Client: My target is a glyoxalase/bleomycin resistance protein/dioxygenase from the Terrabacteria group. The site mixes exposed aromatic rings with hydroxyls and charges, largely on strands. How can a helical minibinder cover the greasy parts while satisfying the polar ones?

The target sequence is: MLKSLYPVIMTQNVAGLQAFFVDYFGFEETFVSDWYVSLRLKEHEIAFLASDHETIPQGFRQVAQGILVNVEVEDITDIHERIQQDRPDSIVLSLRDEEFGQRHFIVAIDGLLVDVIQEIEPSDSFKEHFQEAFYHE

The starting binder is: NNYTKEEVEELIEELREFAQAVANFEDIDESRKDLKEKVEAIKESLNEEDKEEMQSLIDSFETSDYAISLIRATLRIIFLIEEVYQ

The predicted pose of the binder on its target:
């Protein structure tokens, strides 16, 4: 039986990722050290681990690759403005509304991609495509 | 509830100090044994579902040789105590 599931992200900048999630999303710091940080917000947990740390099996000590973390928020506006002001070069996908009902932007920070998402109403065009697909049985 | 607020807060503080000692690779053998006894004692005041969860966490706390696993077990013990008593 599954007891829990949470990512531990290997990084060269544990403190930087810690600060990013705390400052912009309000995660609580549940454990802090120089090489390992654990964060929590409600039932959501994420941890950061120094990518060269000896607790990682030899041959696997590397910065995490190919990870995109989705963070859904109720209101994206202030978070986007703060990140745009503080670290504009970190935004690798500019704020945009998707026809399928998401307003989002993507931040790259120390090799991790964070997709910040607010649910919005889908476009009328997108809703019409669902109705047309229904009639092609 | 058999424990005072002060007793619970003191145990939580000891467990947090233990997790830091693990991260610093300090000698934790005596403190692990002492804390296991204290957590086993507080476990007996829990309902059956929480008692089973606490026992699983105590088993991990006792046997983990991997630093992150031991830190995690310690934190989960703290979380369960906080959920029940605070």
């Amino acid at each position: 039986m599954l007891k829990s599931l949470y990512p531990v992200i290997m990084t060269q900048n544990v403190a930087g990722l810690q600060a990013f999630f705390v400052d912009y999303f309000g995660f609580e710091e549940t454990f802090v050290s120089d090489w390992y940080v654990s964060l929590r917000l409600k039932e959501h947990e994420i941890a950061f681990l120094a990518s060269d740390h000896e607790t990682i099996p030899q041959g696997f000590r590397q910065v995490a690759q190919g990870i995109l973390v989705n963070v859904e928020v109720e209101d994206i506006t202030d978070i986007h403005e703060r990140i745009q002001q503080d670290r504009p070069d970190s935004i690798v996908l500019s704020l945009r509304d998707e026809e399928f009902g998401q307003r989002h932007f993507i931040v790259a920070i120390d090799g991790l991609l964070v997709d910040v998402i607010q649910e919005i109403e889908p476009s009328d065009s997108f809703k019409e495509h669902f109705q047309e697909a229904f009639y092609h049985e | 509830n058999n424990y005072t607020k002060e007793e619970v807060e003191e145990l939580i503080e000891e467990l947090r100090e233990f997790a830091q000692a693990v991260a610093n690779f300090e000698d934790i053998d005596e403190s692990r044994k002492d804390l296991k006894e204290k957590v086993e004692a507080i476990k007996e005041s829990l309902n059956e579902e929480d008692k089973e969860e606490m026992q699983s966490l105590i088993d991990s706390f006792e046997t983990s040789d991997y630093a992150i696993s031991l830190i995690r077990a310690t934190l989960r013990i703290i979380f369960l105590i906080e959920e029940v008593y605070q």

Consultant: We can follow it step by step, comparing each set of binder mutations with the baseline, the best design so far. All structures and binding effects here come from computation, not measurement. Initially, the binder's helices 1 and 4 share the target's F31 and W35, while helix 4 also reaches Y6, Y36, R40 and E45.

Client: What happens with A23V and R72W?

Consultant: The pair is predicted to bind far more weakly. Binder A23, in helix 1, lies against target F31 and W35, and R72, in helix 4, forms a salt bridge with E45. With both replaced, no reliable complex emerges, so neither can be singled out.

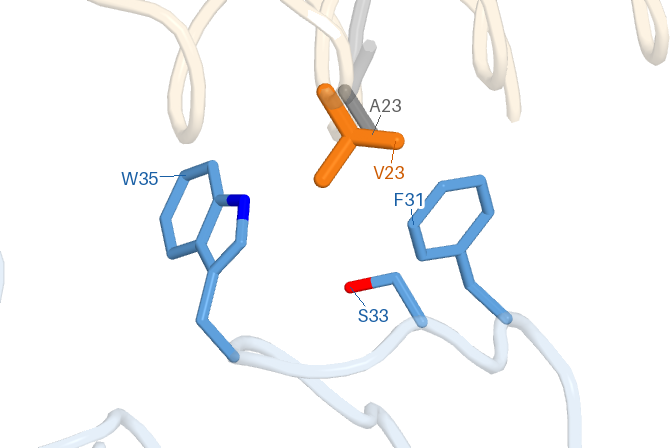
Binder mutation A23V near target F31, S33 and W35, with the old side chain gray, the new one orange and target residues blue. Dashes in these pictures mark polar contacts in a single prediction; the text counts only contacts that most of the models share.

Client: And A19M with R76H?

Consultant: That is computed to be favorable, and it becomes the baseline. In helix 1, methionine meets target F31 as alanine did, perhaps covering more of the ring. In helix 4, R76 only grazed target K3 and S4, whereas histidine hydrogen-bonds to E45. Either change could be responsible.

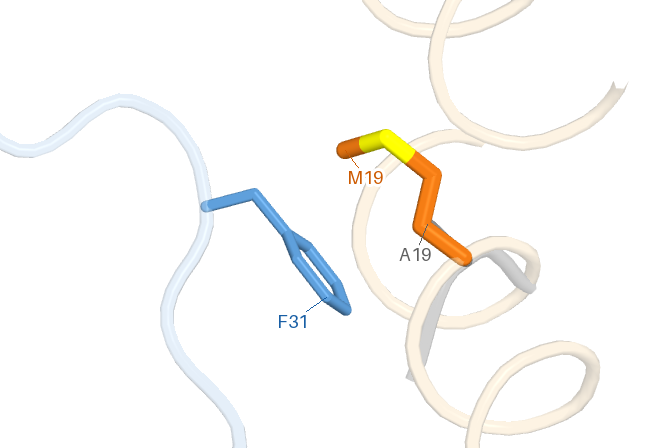
Binder mutation A19M beside target F31.

Client: Suppose we then make M19F.

Consultant: Expect a much weaker binder. Methionine's contact with target F31 gives way to no dependable bound structure. A rigid ring probably cannot fit where a flexible chain can.

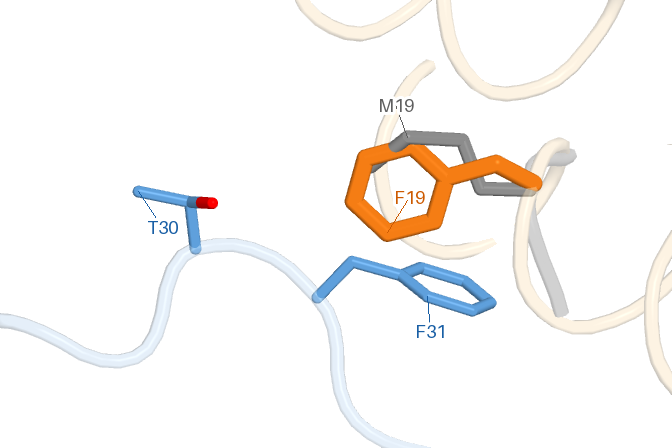
Binder mutation M19F near target T30 and F31.

Client: How about Q20N and I68Y?

Consultant: Together they are computed to be strongly unfavorable. Binder Q20, in helix 1, rests on target F31 and hydrogen-bonds to the V32 backbone; the shorter asparagine loses that bond. I68, in helix 4, nestles among target W35, Y36 and L49, but tyrosine keeps only Y36, although binder A67 now meets W35.

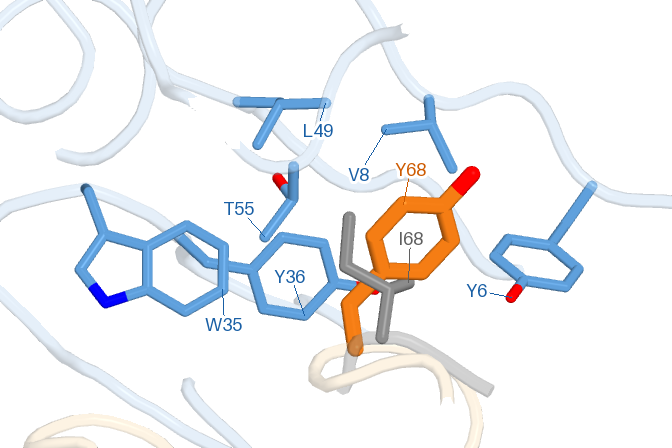
Binder mutation I68Y among target W35, Y36 and L49.

Client: What do I71W and F79W do?

Consultant: Predicted binding is far weaker. These helix 4 residues cover target F31 and the T30/R40 patch, respectively. With tryptophans, the model finds no convincing arrangement, possibly because of their bulk.

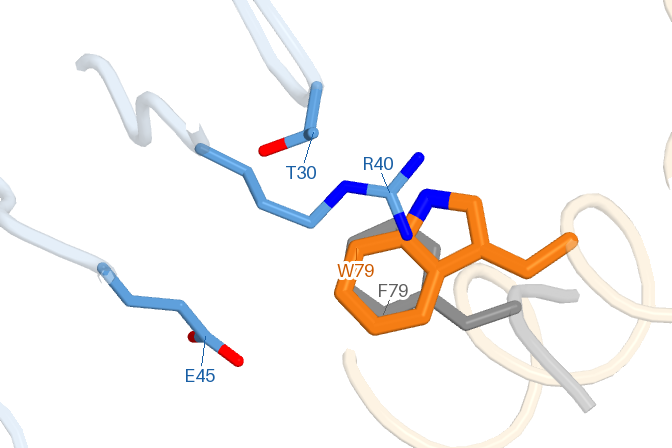
Binder mutation F79W near target T30, R40 and E45.

Client: And A23L alone?

Consultant: It is expected to be a much weaker binder, with no trustworthy placement on the target. Alanine sits close enough to target F31 and W35 for its backbone to hydrogen-bond to W35, which suggests little room for leucine.

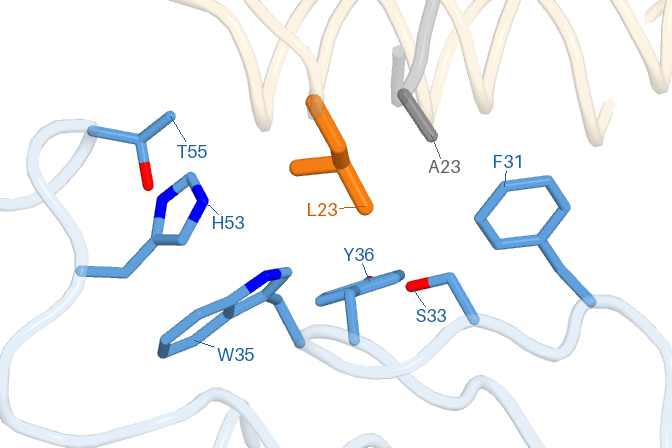
Binder mutation A23L near target F31, S33 and W35.

Client: What about Q20N with L75Y?

Consultant: That design is predicted to bind much more weakly. Asparagine again loses the bond to target V32. In helix 4, binder L75 covers target T30 and F31; tyrosine trades T30 for a hydrogen bond to S38, evidently without making up for the losses.

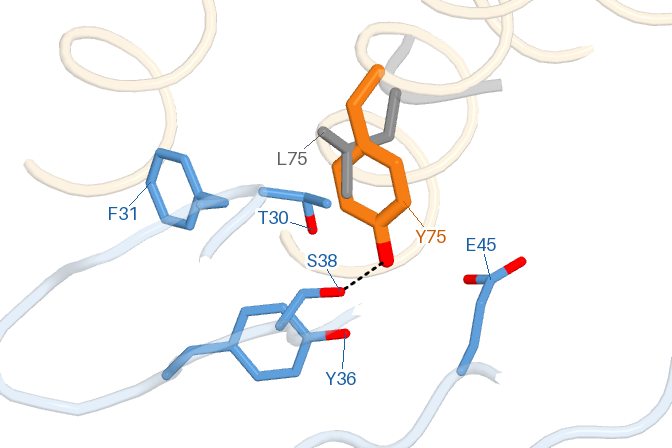
Binder mutation L75Y near target T30, F31 and S38.

Client: Take A23V, F25W, I71M and R72A together.

Consultant: The set is computed to be highly unfavorable. Valine keeps alanine's contacts here, and M71 adds target Y36. But binder loop residue 25 leaves target W35 for E54, and A72 drops the arginine's hydrogen bonds to S4 and Y6. Binder I68 also loses L49, and L75 loses F31, so loosened packing may outweigh the gains at T30 and E45.

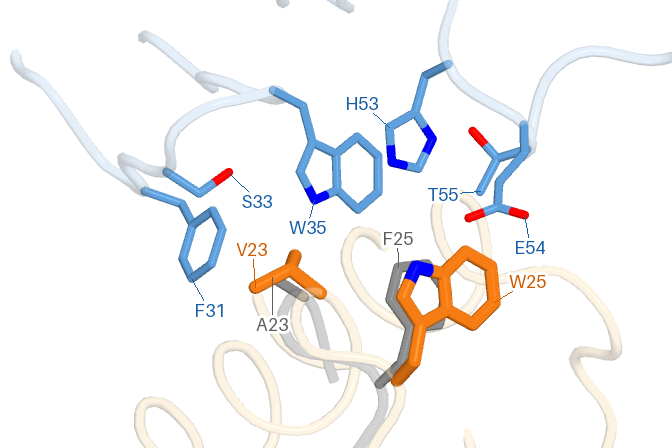
Binder mutations F25W and A23V near target F31, W35, H53 and E54.

Client: And Q20Y, A23Y, A67Q and L75M?

Consultant: Far weaker binding is predicted, with no credible complex. Binder positions 20, 23 and 75 all border target F31, while A67, in helix 4, only brushes W35 and T55. Crowding is plausible, especially at 23, but unproven.

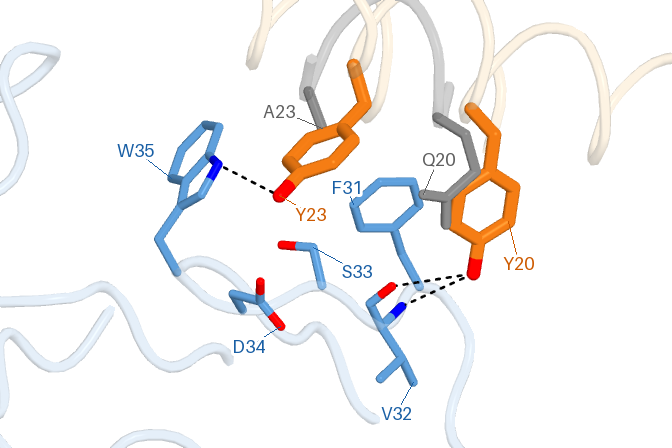
Binder mutations A23Y and Q20Y near target F31, V32 and W35.

Client: What does Y66W do?

Consultant: Predicted binding is essentially unchanged, so the baseline stays. Either ring in this binder loop lies on target T55 and hydrogen-bonds to its backbone. Elsewhere, binder R16 gains a bond to the T30 backbone and R72 loses one to S4.

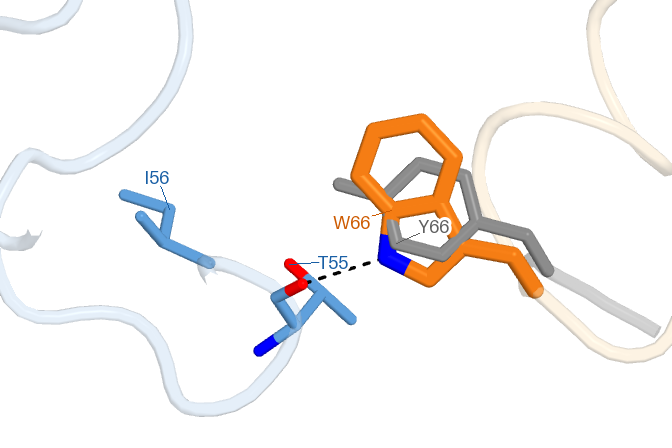
Binder mutation Y66W beside target T55 and I56.

Client: How does A23L with R72N fare?

Consultant: It is expected to be a far weaker binder. No reliable structure remains to show what replaces the arginine's bonds to target S4 and Y6. Leucine at 23 had this effect alone, so we learn little about asparagine.

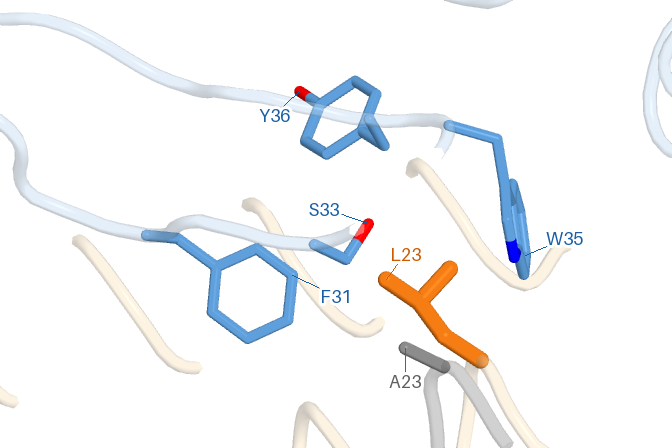
Binder mutation A23L near target F31, W35 and Y36.

Client: And R72H with H76F?

Consultant: The computed effect is strongly unfavorable. Binder H72 hydrogen-bonds to target Y6 and Y36, but phenylalanine at 76 cannot replace histidine's bond to E45, and binder F25 leaves W35. A nonpolar ring is probably a poor partner for that carboxylate.

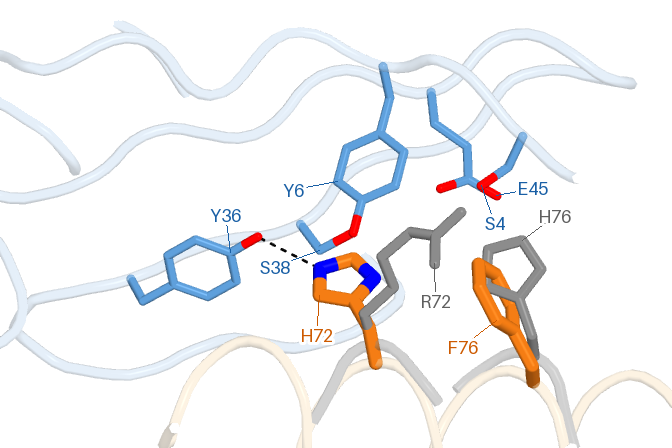
Binder mutations R72H and H76F near target Y6, Y36 and E45.

Client: What about A67P and L75F?

Consultant: This combination is predicted to bind much more weakly. Proline settles against target T55, but F75 exchanges F31 for S38, and binder F25 again loses W35. Uncovering those two rings may be the cost.

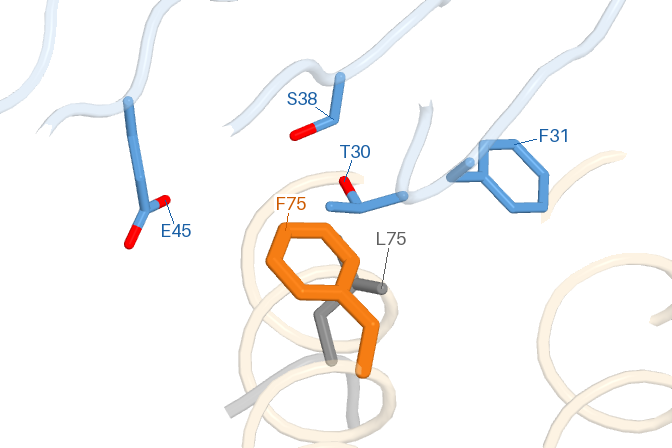
Binder mutation L75F near target T30, F31 and S38.

Client: And R16H with F79M?

Consultant: A much weaker binder is expected. In helix 1, histidine loses the arginine's light touch on target T30. Methionine at 79 keeps R40 but also gives up T30, perhaps lacking the breadth of a ring.

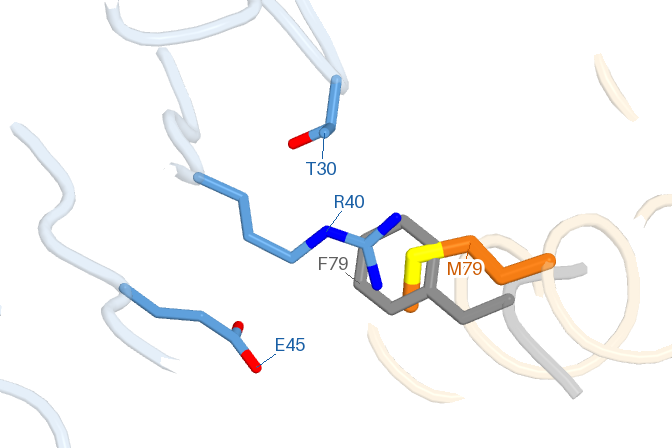
Binder mutation F79M near target T30 and R40.

Client: What happens with F25S, S60D, Y66W and A67P?

Consultant: They are predicted to bind more tightly, and all carry into the baseline. Binder D60, in helix 3, forms a salt bridge with target K3, where serine had no lasting contact. W66 and P67 both rest on T55. Serine at 25 gives up W35, H53 and T55 and merely skims E54, so that ring is dispensable here. The new charge pair is an appealing explanation, but it is not isolated.

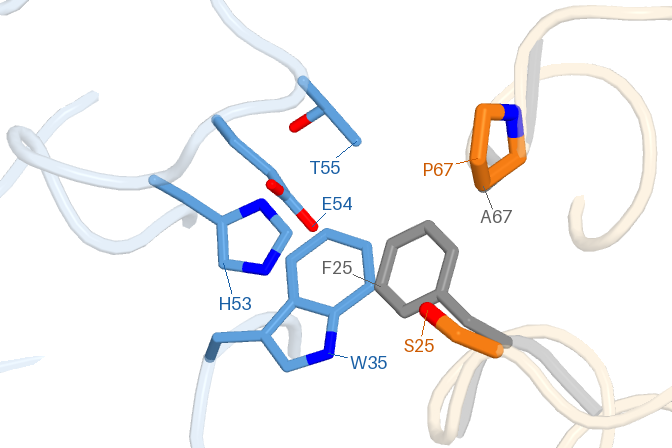
Binder mutations F25S and A67P near target W35, H53, E54 and T55.

Client: How about Q20W and F79Y?

Consultant: They are computed to be very unfavorable. Tryptophan spreads over target F31, V32 and S33 but loses the backbone bond to V32. Tyrosine keeps phenylalanine's contacts and adds a hydrogen bond to T30. The lost backbone bond is the likelier culprit, though the two mutations are not separated.

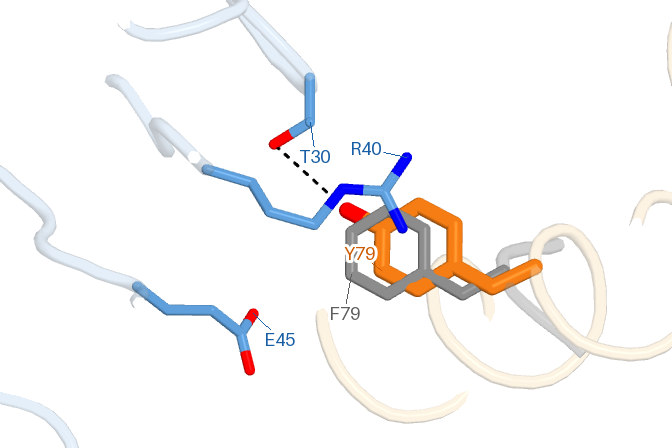
Binder mutation F79Y near target T30 and R40.

Client: And S25E, I68M, R72H and L75E?

Consultant: Binding is predicted to stay about level, and none is kept. Binder M68 retains isoleucine's partners and adds target T55, while H72 turns a salt bridge with E45 into a hydrogen bond and loses the bond to Y6. Binder E75 hydrogen-bonds to T30 and S38, but lies near target E45, just as E25 lies near E54. Repulsion may cancel the gains.

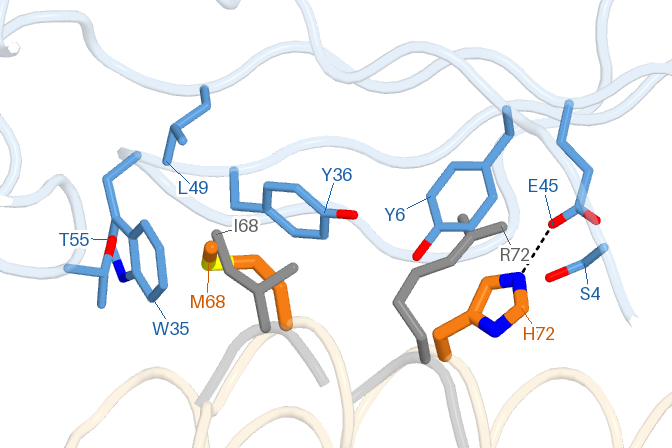
Binder mutations I68M and R72H near target Y6, W35, Y36, E45 and L49.

Client: What does R72G do?

Consultant: It is expected to be a stronger binder and becomes the baseline. Glycine forfeits the salt bridge to target E45 and the hydrogen bond to Y6, while binder I71 gains Y36. The contacts do not fully explain this; removing a long side chain may let helix 4 seat better.

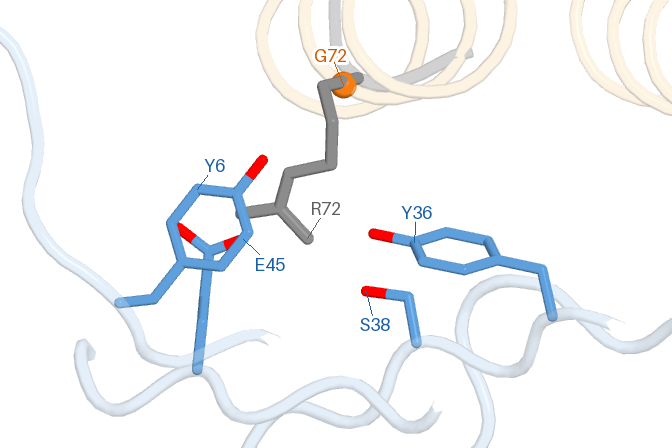
Binder mutation R72G near target Y6, Y36 and E45.

Client: Which design comes out best overall?

Consultant: That one, carrying A19M, F25S, S60D, Y66W, A67P, R72G and R76H. It is predicted to bind far more tightly than the start, with a confidently modelled interface.

Its sequence is: NNYTKEEVEELIEELREFMQAVANSEDIDESRKDLKEKVEAIKESLNEEDKEEMQSLIDDFETSDWPISLIGATLHIIFLIEEVYQ

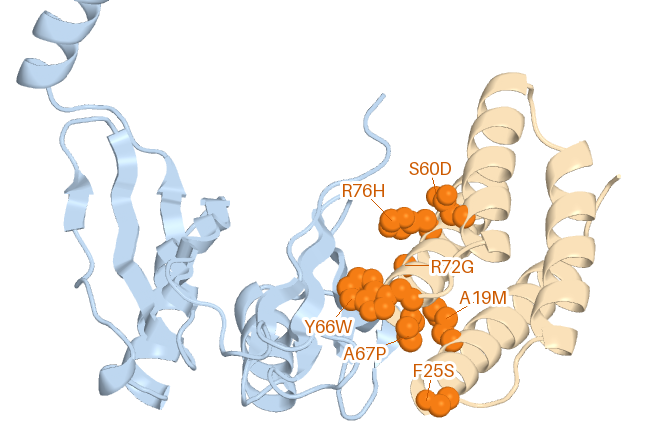
The final complex, with the target pale blue, the binder pale orange and side chains that differ from the start as orange spheres.

Client: So what does this target want?

Consultant: The predictions favor close, nonaromatic packing around target F31, W35 and Y36: binder methionine at 19, alanine at 23, and aliphatic residues at 68, 71 and 75. Around that core, they favor glutamine at 20 for the V32 backbone, histidine at 76 for E45, phenylalanine at 79 over T30 and R40, and either tyrosine or tryptophan at 66 on T55. At the rim, the best design pairs binder D60 with target K3 and E82 with R40, and glycine beats arginine at 72.

The clearest things to avoid are phenylalanine at 19 and leucine at 23. Designs that replace Q20 or put rings at 68, 71 or 75 also have much weaker predicted binding, though always alongside other mutations. Here, fit appears to matter more than added bulk or any one salt bridge.